# Reading side-chain swaps in a minibinder for a Uma2 family endonuclease

The target is a Uma2 family endonuclease from Nocardioides.

Target sequence: METIYPTRFERRPMSRAEFDRLPEKVRAEYVDGVALMSPPARGDHNGVGLEIAIALRQAFPEAIVRYDRGVDLPTGSLRVPDVAVQVVRDDDVWSPNLPVLVVEILSRWTRAEDLYRKTDDYRLSGIAHYWIVDRTARTLTVLINAGDRWEIGLSLTDDEPTGAVAVTDLGSIELDLSALLA

Starting binder: SRKRAALRMQIELYLRHAGPESLMEFLKKKMKDEEGKKFVRGVLEEVLEEGEVTEDEREFVKEVIEKINELLQ

Co-folded model of the target and the binder:
Amino acid sequence: METIYPTRFERRPMSRAEFDRLPEKVRAEYVDGVALMSPPARGDHNGVGLEIAIALRQAFPEAIVRYDRGVDLPTGSLRVPDVAVQVVRDDDVWSPNLPVLVVEILSRWTRAEDLYRKTDDYRLSGIAHYWIVDRTARTLTVLINAGDRWEIGLSLTDDEPTGAVAVTDLGSIELDLSALLA
Amino acid sequence: SRKRAALRMQIELYLRHAGPESLMEFLKKKMKDEEGKKFVRGVLEEVLEEGEVTEDEREFVKEVIEKINELLQ
């Protein structure tokens, strides 16, 4: 029985040294002395992540788009957004370079963390854009950092599947929810 | 239904992150006729029963449902 390969989302208190010794295949984030561990992503989840990363790279060819990118946030958390857009390149496991934009694709395992706890982490860190994708509800919501709260810059659904949004000085991107979730 | 699930997600994100004024502005666009009002009310009731909302958010949702009920009577 492998206790380090969770079949569901788990919270395991441990030291930073213990966290750093986890096998690379273990999906984990580190927040306030607790490892937040989840099972591998489903295939549909990975496919949506790929489509979003492709769209971002096409829209912002000068930016650095990464999938499953470990980030060392100024809040002290170690987070792994599904997609991250950075403007400074590095090869660290936990990037010290704050992304301009992060994307989280909801799963039943991490939904509450993505909707509530990560939102504050990303906002307080100064990340400009936080995109939340719900494959079940078929929504894509763009949260734009306003300092003391998020503003909703775009909210795509099957009934309103297209829209455009500016991402800092990188430029605008046009999104098509049907294409991204296809 | 996916339309209900989408509106529920939108309501929860507005309520948690953008605030009650932004939520009401958004909802007014969805409640232009009787069918829209009934649809929004139904989703708000789901948020009360199944949503992960704070106590203050819950009370605001109850107030909105009450106003919709008055408009439908």

All structures and binding outcomes here come from computation, and none has been measured.

## 1. R4E/R8K/A18P/G51A

The R4E/R8K/A18P/G51A variant, set against the starting design, is predicted to be a stronger binder. Only position 18, in the loop after the binder's first helix, steadily touches the target. Ala18 rests against the target's Ile152, whereas Pro18 meets Arg149 and forms a backbone-to-backbone hydrogen bond with Ile152. Next door, the binder's His17 loses its hydrogen bond to the backbone of target Leu115.

Proline may help by stiffening the loop, though its effect is not isolated. All four swaps carry forward into the working design.

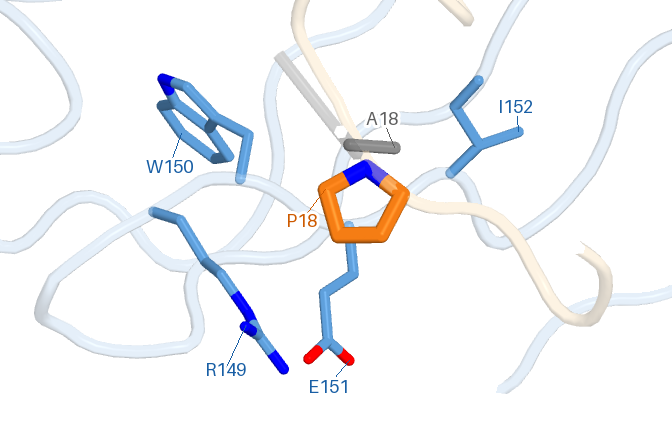
A18P beside target Arg149, Trp150 and Ile152, with the old side chain in gray, the new one in orange and target residues in blue. These views use one predicted model apiece and draw its polar contacts as dashes; the text goes by what most predictions agree on, which may be fewer bonds.

## 2. M9I/E25K

As a result of M9I/E25K, predicted affinity increases. In the binder's first helix, Met9 lies against the target's Asp134 and Thr139; Ile9 keeps these contacts and adds Leu115, which the binder's Leu13 now touches too. Position 25, in the second helix, has no lasting contact either way. The less flexible isoleucine may fit this patch better, but Lys25 could also contribute. Both swaps are kept.

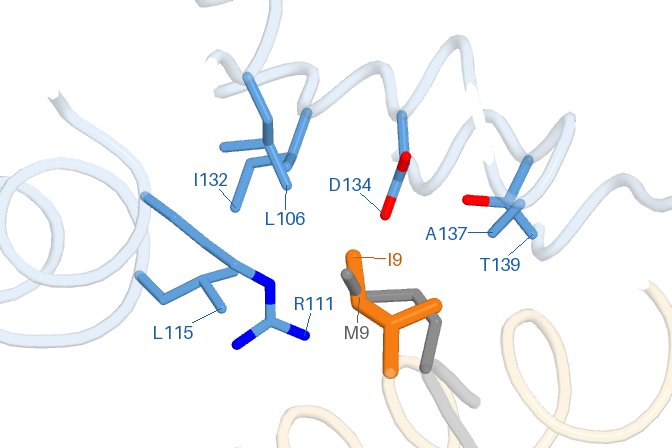
M9I among target Leu115, Ile132, Asp134 and Thr139.

## 3. I9M/P18A

For binding to the target, I9M/P18A is predicted to be detrimental. Both swaps restore starting residues. Met9 touches the same target residues as Ile9 here, and Ala18 trades target Arg149 for Ile152. The binder's His17 gains hydrogen bonds to the target's backbone, while its Glu12 loses the bond to target Tyr116. With gains as well as losses, the contacts give no clear explanation; added flexibility is one possibility. Ile9 and Pro18 stay.

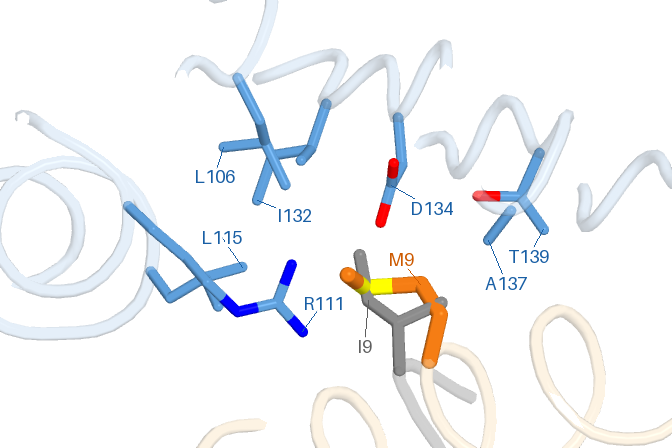
I9M with target Leu115, Asp134 and Thr139 nearby.

## 4. Y14N/E52I

In this binder, Y14N/E52I sharply reduces predicted binding. Tyr14, in the first helix, leans on the target's Ile152, which the small, polar Asn14 hardly reaches. In a binder loop, Ile52 still touches target Tyr116 but cannot make Glu52's salt bridge to Arg117. Either the lost nonpolar contact or the lost charge pair could account for the drop, and neither swap is kept.

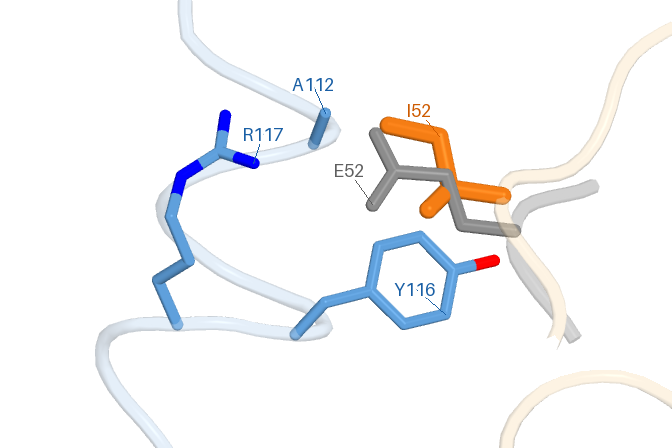
E52I facing target Ala112, Tyr116 and Arg117.

## 5. L13I/E52M

Set against the working design, L13I/E52M is predicted to be a weaker binder. Ile13 sits against the target's Leu115 and Thr141, as Leu13 does, although it branches closer to the backbone and may fit differently. Met52 retains contact with target Tyr116 and gives up the Arg117 salt bridge, the more evident chemical cost. The working design is unchanged.

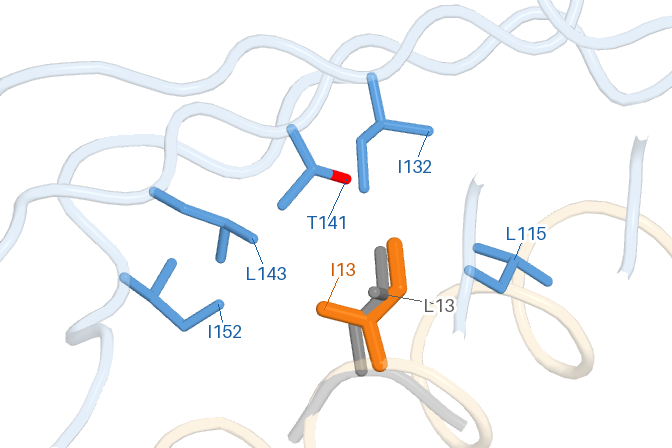
L13I among target Leu115, Ile132, Thr141 and Leu143.

## 6. F39M/E45K

As a result of F39M/E45K, computed affinity increases. Both positions lie in the binder's third helix, and neither has a steady partner on the target before or after. The contacts do not explain this gain, though internal packing or overall charge might. Both swaps join the working design.

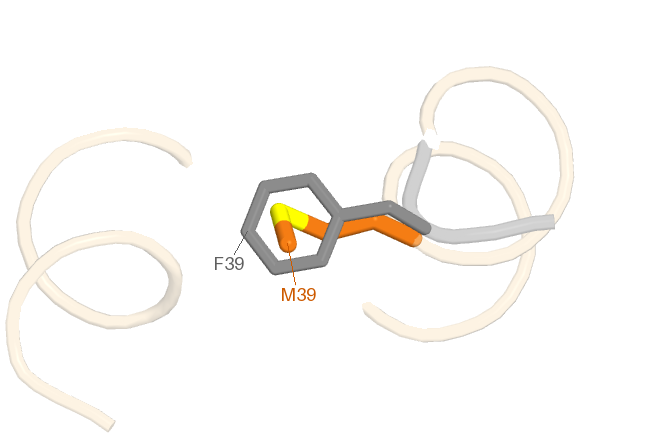
F39M, with no target residue close enough to be drawn.

## 7. K3Y/A6I/E12W/E52L

For predicted binding, K3Y/A6I/E12W/E52L is strongly detrimental. The binder's Glu12 forms a salt bridge with target Arg111 and a hydrogen bond with Tyr116. The bulky Trp12 instead settles against Tyr116 and Thr119 with new hydrogen bonds, and the binder shifts on the target. Tyr3 bonds to target Asp159 and Ile6 meets Thr139, but Leu52 only grazes Arg117.

These new contacts apparently cannot make up for the shift and the missing glutamate salt bridges. The variant is dropped.

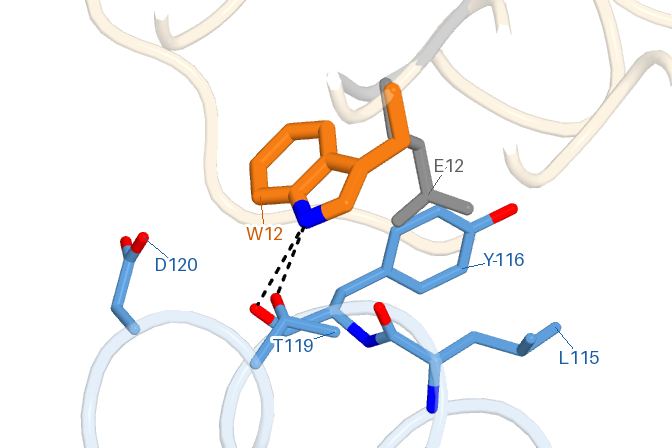
E12W near target Leu115, Tyr116 and Thr119, with the old binder laid onto the new pose.

## 8. I9V/E52F

In this binder, I9V/E52F reduces modelled binding. Valine is one carbon smaller than isoleucine, and Val9 keeps the target's Asp134 and Thr139 but falls short of Leu115. Phe52 lies against target Tyr116, with no charge to offer Arg117. Each swap removes a plausibly useful interaction, and neither is carried forward.

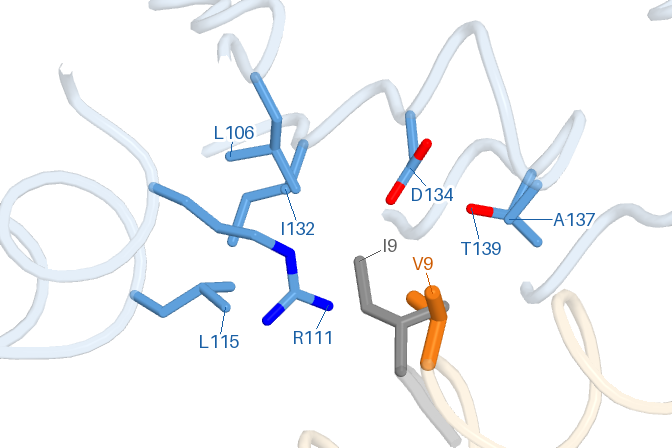
I9V beside target Leu115, Asp134 and Thr139.

## 9. L13P/P18A

The L13P/P18A variant is predicted to be a much weaker binder than the working design. Beforehand, Leu13 contacts the target's Leu115 and Thr141, and Pro18 its Arg149. Afterward, the binder cannot be placed reliably, so there are no new contacts to read. Proline lacks the backbone hydrogen that a helix needs, so a residue that is comfortable in a loop probably distorts the first helix at position 13. Both swaps are discarded.

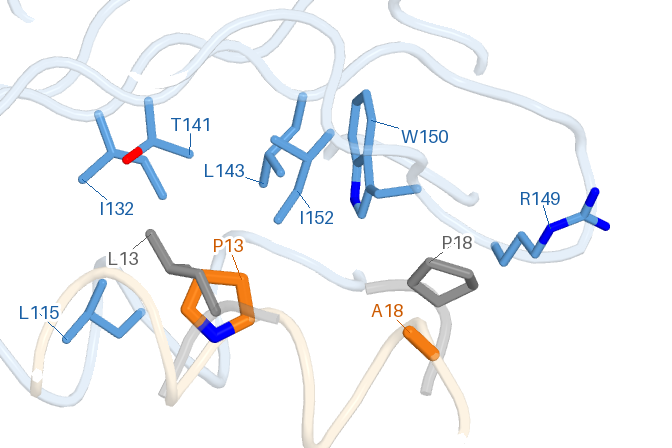
L13P and P18A, with target Leu115, Thr141, Arg149 and Ile152.

## 10. I9E/E12K

As a result of I9E/E12K, predicted affinity decreases steeply. Glu9 puts a negative charge near the target's Asp134, where Ile9 offers a nonpolar surface. Lys12 loses the salt bridge to target Arg111 and only brushes Tyr116, and the binder changes position. Charge mismatch at both sites is a likely cause. The working design keeps Ile9 and Glu12.

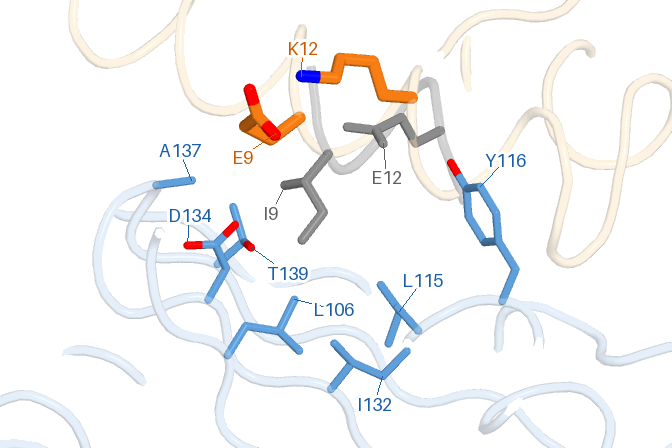
I9E and E12K near target Leu115, Tyr116, Asp134 and Ala137.

## 11. L13I/E52M

Applied to a working design that now carries Met39 and Lys45, L13I/E52M is predicted to be strongly detrimental. Ile13 again keeps the target's Leu115 and Thr141. Met52 touches target Tyr116 and Arg117 without a salt bridge, and the binder's Tyr14 loses target Ser155. The penalty exceeds that in variant 5, for reasons the contacts leave unclear. The pair is set aside again.

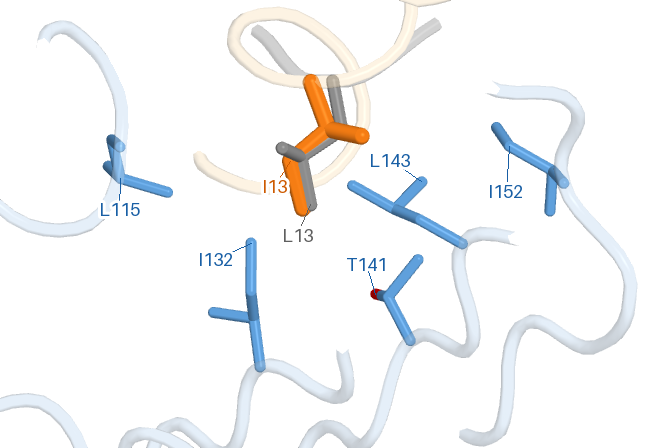
L13I with target Leu115, Thr141, Leu143 and Ile152.

## 12. R2E/R16W

In this binder, R2E/R16W greatly reduces expected binding. Arg2 lies against the target's Arg138, despite their like charges, and forms a salt bridge with Asp158; Arg16 only skims target Tyr116. The variant has no dependable bound arrangement. Glu2 might be repelled by Asp158, and Trp16 might be too bulky, but both ideas are inferences. The arginines stay.

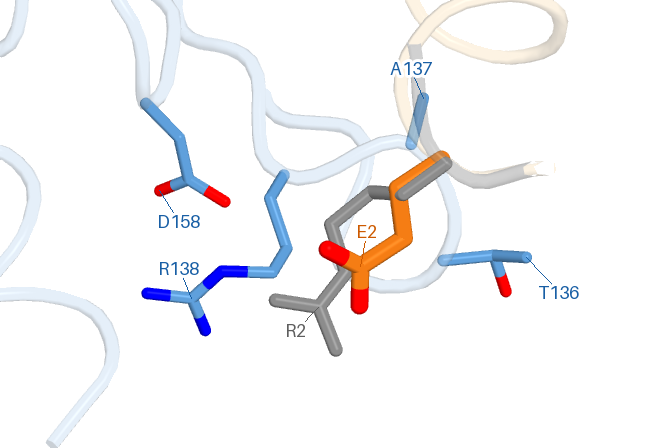
R2E near target Thr136, Ala137, Arg138 and Asp158.

## 13. A5Y/E12R

Compared with the working design, A5Y/E12R is predicted to be a far weaker binder. The small Ala5 sits against the target's Ala137, where a tyrosine ring may not fit. Arg12 would bring a positive charge toward target Arg111, the partner of Glu12. The variant's placement is too uncertain to confirm either effect, and it is not kept.

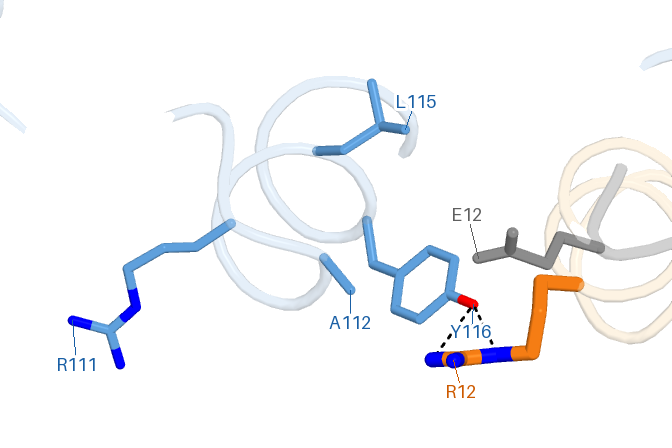
E12R beside target Arg111, Leu115 and Tyr116.

## 14. K3R/K8Q/P18A/K67M

As a result of K3R/K8Q/P18A/K67M, computed affinity decreases sharply. Some changes look helpful: Arg3 gains a salt bridge with the target's Asp159, and Gln8 removes a positive charge near its Arg111. Position 67, in the fourth helix, makes no steady contact.

Ala18, however, trades target Arg149 for Ile152, while the binder's His17 loses target Leu143 and its Tyr14 loses Ser155. A rearranged loop may matter, although the contacts hardly explain so large a drop. None of these swaps is retained.

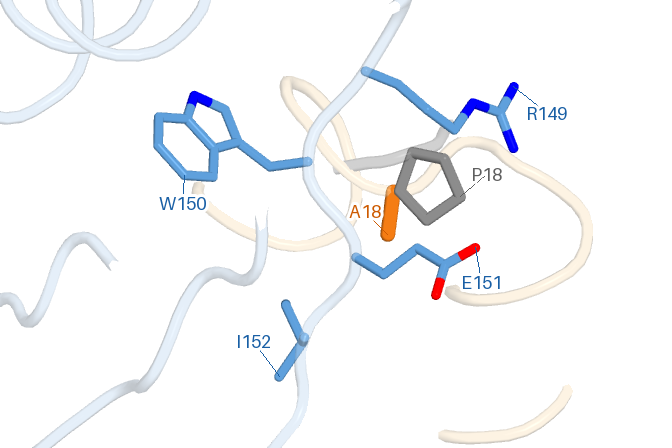
P18A alongside target Arg149, Trp150, Glu151 and Ile152.

## 15. E12Q/L13E/R16K/A51G

For binding to the target, E12Q/L13E/R16K/A51G is predicted to be highly detrimental. No trustworthy complex emerges, so only the old contacts can guide us. Gln12 removes the charge that pairs with target Arg111, and Glu13 would press a charge against target Leu115 and Thr141, where shedding its water is probably costly. The binder's Arg16 and Ala51 have only glancing contact with target Tyr116 to lose. The working design stands.

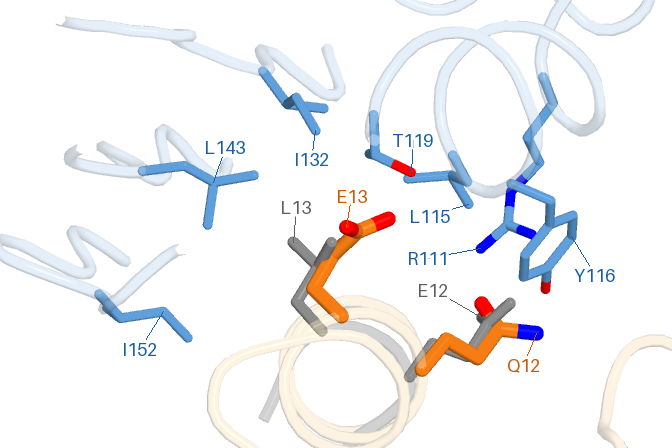
L13E and E12Q near target Arg111, Leu115 and Tyr116, with the variant laid onto the earlier design's pose.

## 16. A5V/A6S/L13P/E52D

In this binder, A5V/A6S/L13P/E52D severely reduces predicted binding. As in variant 9, proline replaces the leucine that meets target Leu115 and Thr141, and no reliable placement is found, which again suggests a disrupted helix. Val5 also adds bulk near target Ala137, Ser6 alters a marginal contact, and the shorter Asp52 may struggle to reach target Arg117. All are discarded.

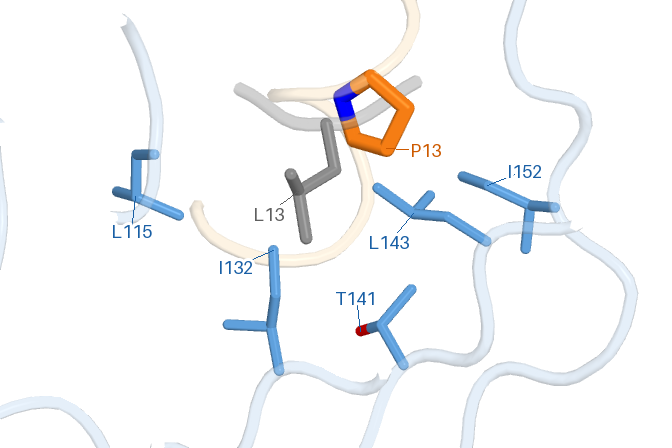
L13P near target Leu115, Thr141 and Leu143, with the variant laid onto the earlier design's pose.

## 17. A6H/R16W

The A6H/R16W variant, set against the working design, is modelled as a much weaker binder. Both swaps fill out faint contacts: His6 presses against the target's Thr139 and Thr157, and Trp16 against its Tyr116. Between them, however, the binder's Ile9 loses target Thr139, and its Gln10 and Tyr14 both lose target Ser155. Bulk at the edges may unseat the middle of the helix. Neither swap is kept.

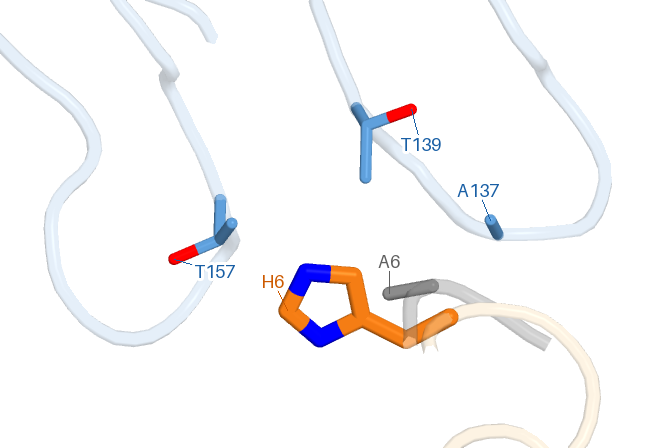
A6H facing target Ala137, Thr139 and Thr157.

## 18. E12T/E52R

As a result of E12T/E52R, predicted affinity decreases. Thr12 touches the target's Tyr116 but lacks Glu12's hydrogen bond to it and the salt bridge to Arg111. Arg52 also stays against Tyr116, now placing a like charge beside target Arg117. Touching the tyrosine seems to be no substitute for pairing with these arginines. Both glutamates stay.

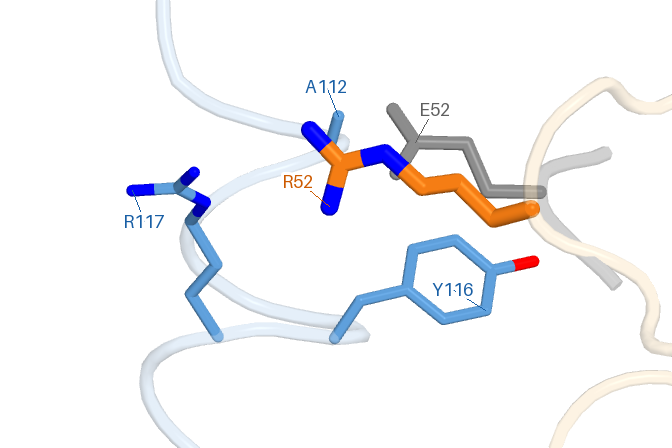
E52R beside target Ala112, Tyr116 and Arg117.

## What this target wants from a binder

The best design overall is variant 6, which carries R4E/R8K/M9I/A18P/E25K/F39M/E45K/G51A. It is predicted to bind far better than the starting design, with a confidently modelled interface.

Final binder: SRKEAALKIQIELYLRHPGPESLMKFLKKKMKDEEGKKMVRGVLKEVLEEAEVTEDEREFVKEVIEKINELLQ

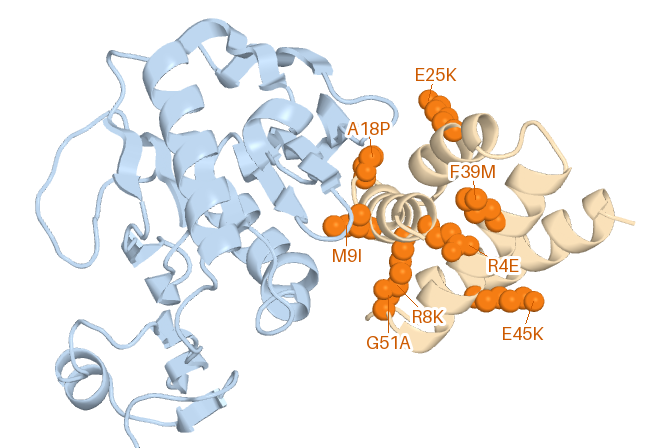
The whole final complex, with the target in pale blue, the binder in pale orange and side chains that differ from the start as orange spheres.

The predictions favor an unbroken first helix with a nonpolar center: isoleucine at binder position 9 and leucine at 13, both against target Leu115. Around them, the binder's Ala5 fits against target Ala137, Gln10 hydrogen-bonds to Ser155, and the aromatic Tyr14 covers Ile152. In the following loop, His17 meets target Thr119, Leu143 and Trp150, and Pro18 rests on Arg149.

They also favor matched charges, with the binder's Glu12 paired to target Arg111, Glu52 to Arg117, and Arg2 to Asp158. Every variant replacing one of these binder residues fares worse, although swaps always come in groups, so individual contributions remain inferred.

The predictions argue against proline at position 13, acidic residues at 9 or 13, neutralizing or reversing the paired charges, and bulky side chains at 5, 6 or 16, even when those add contacts.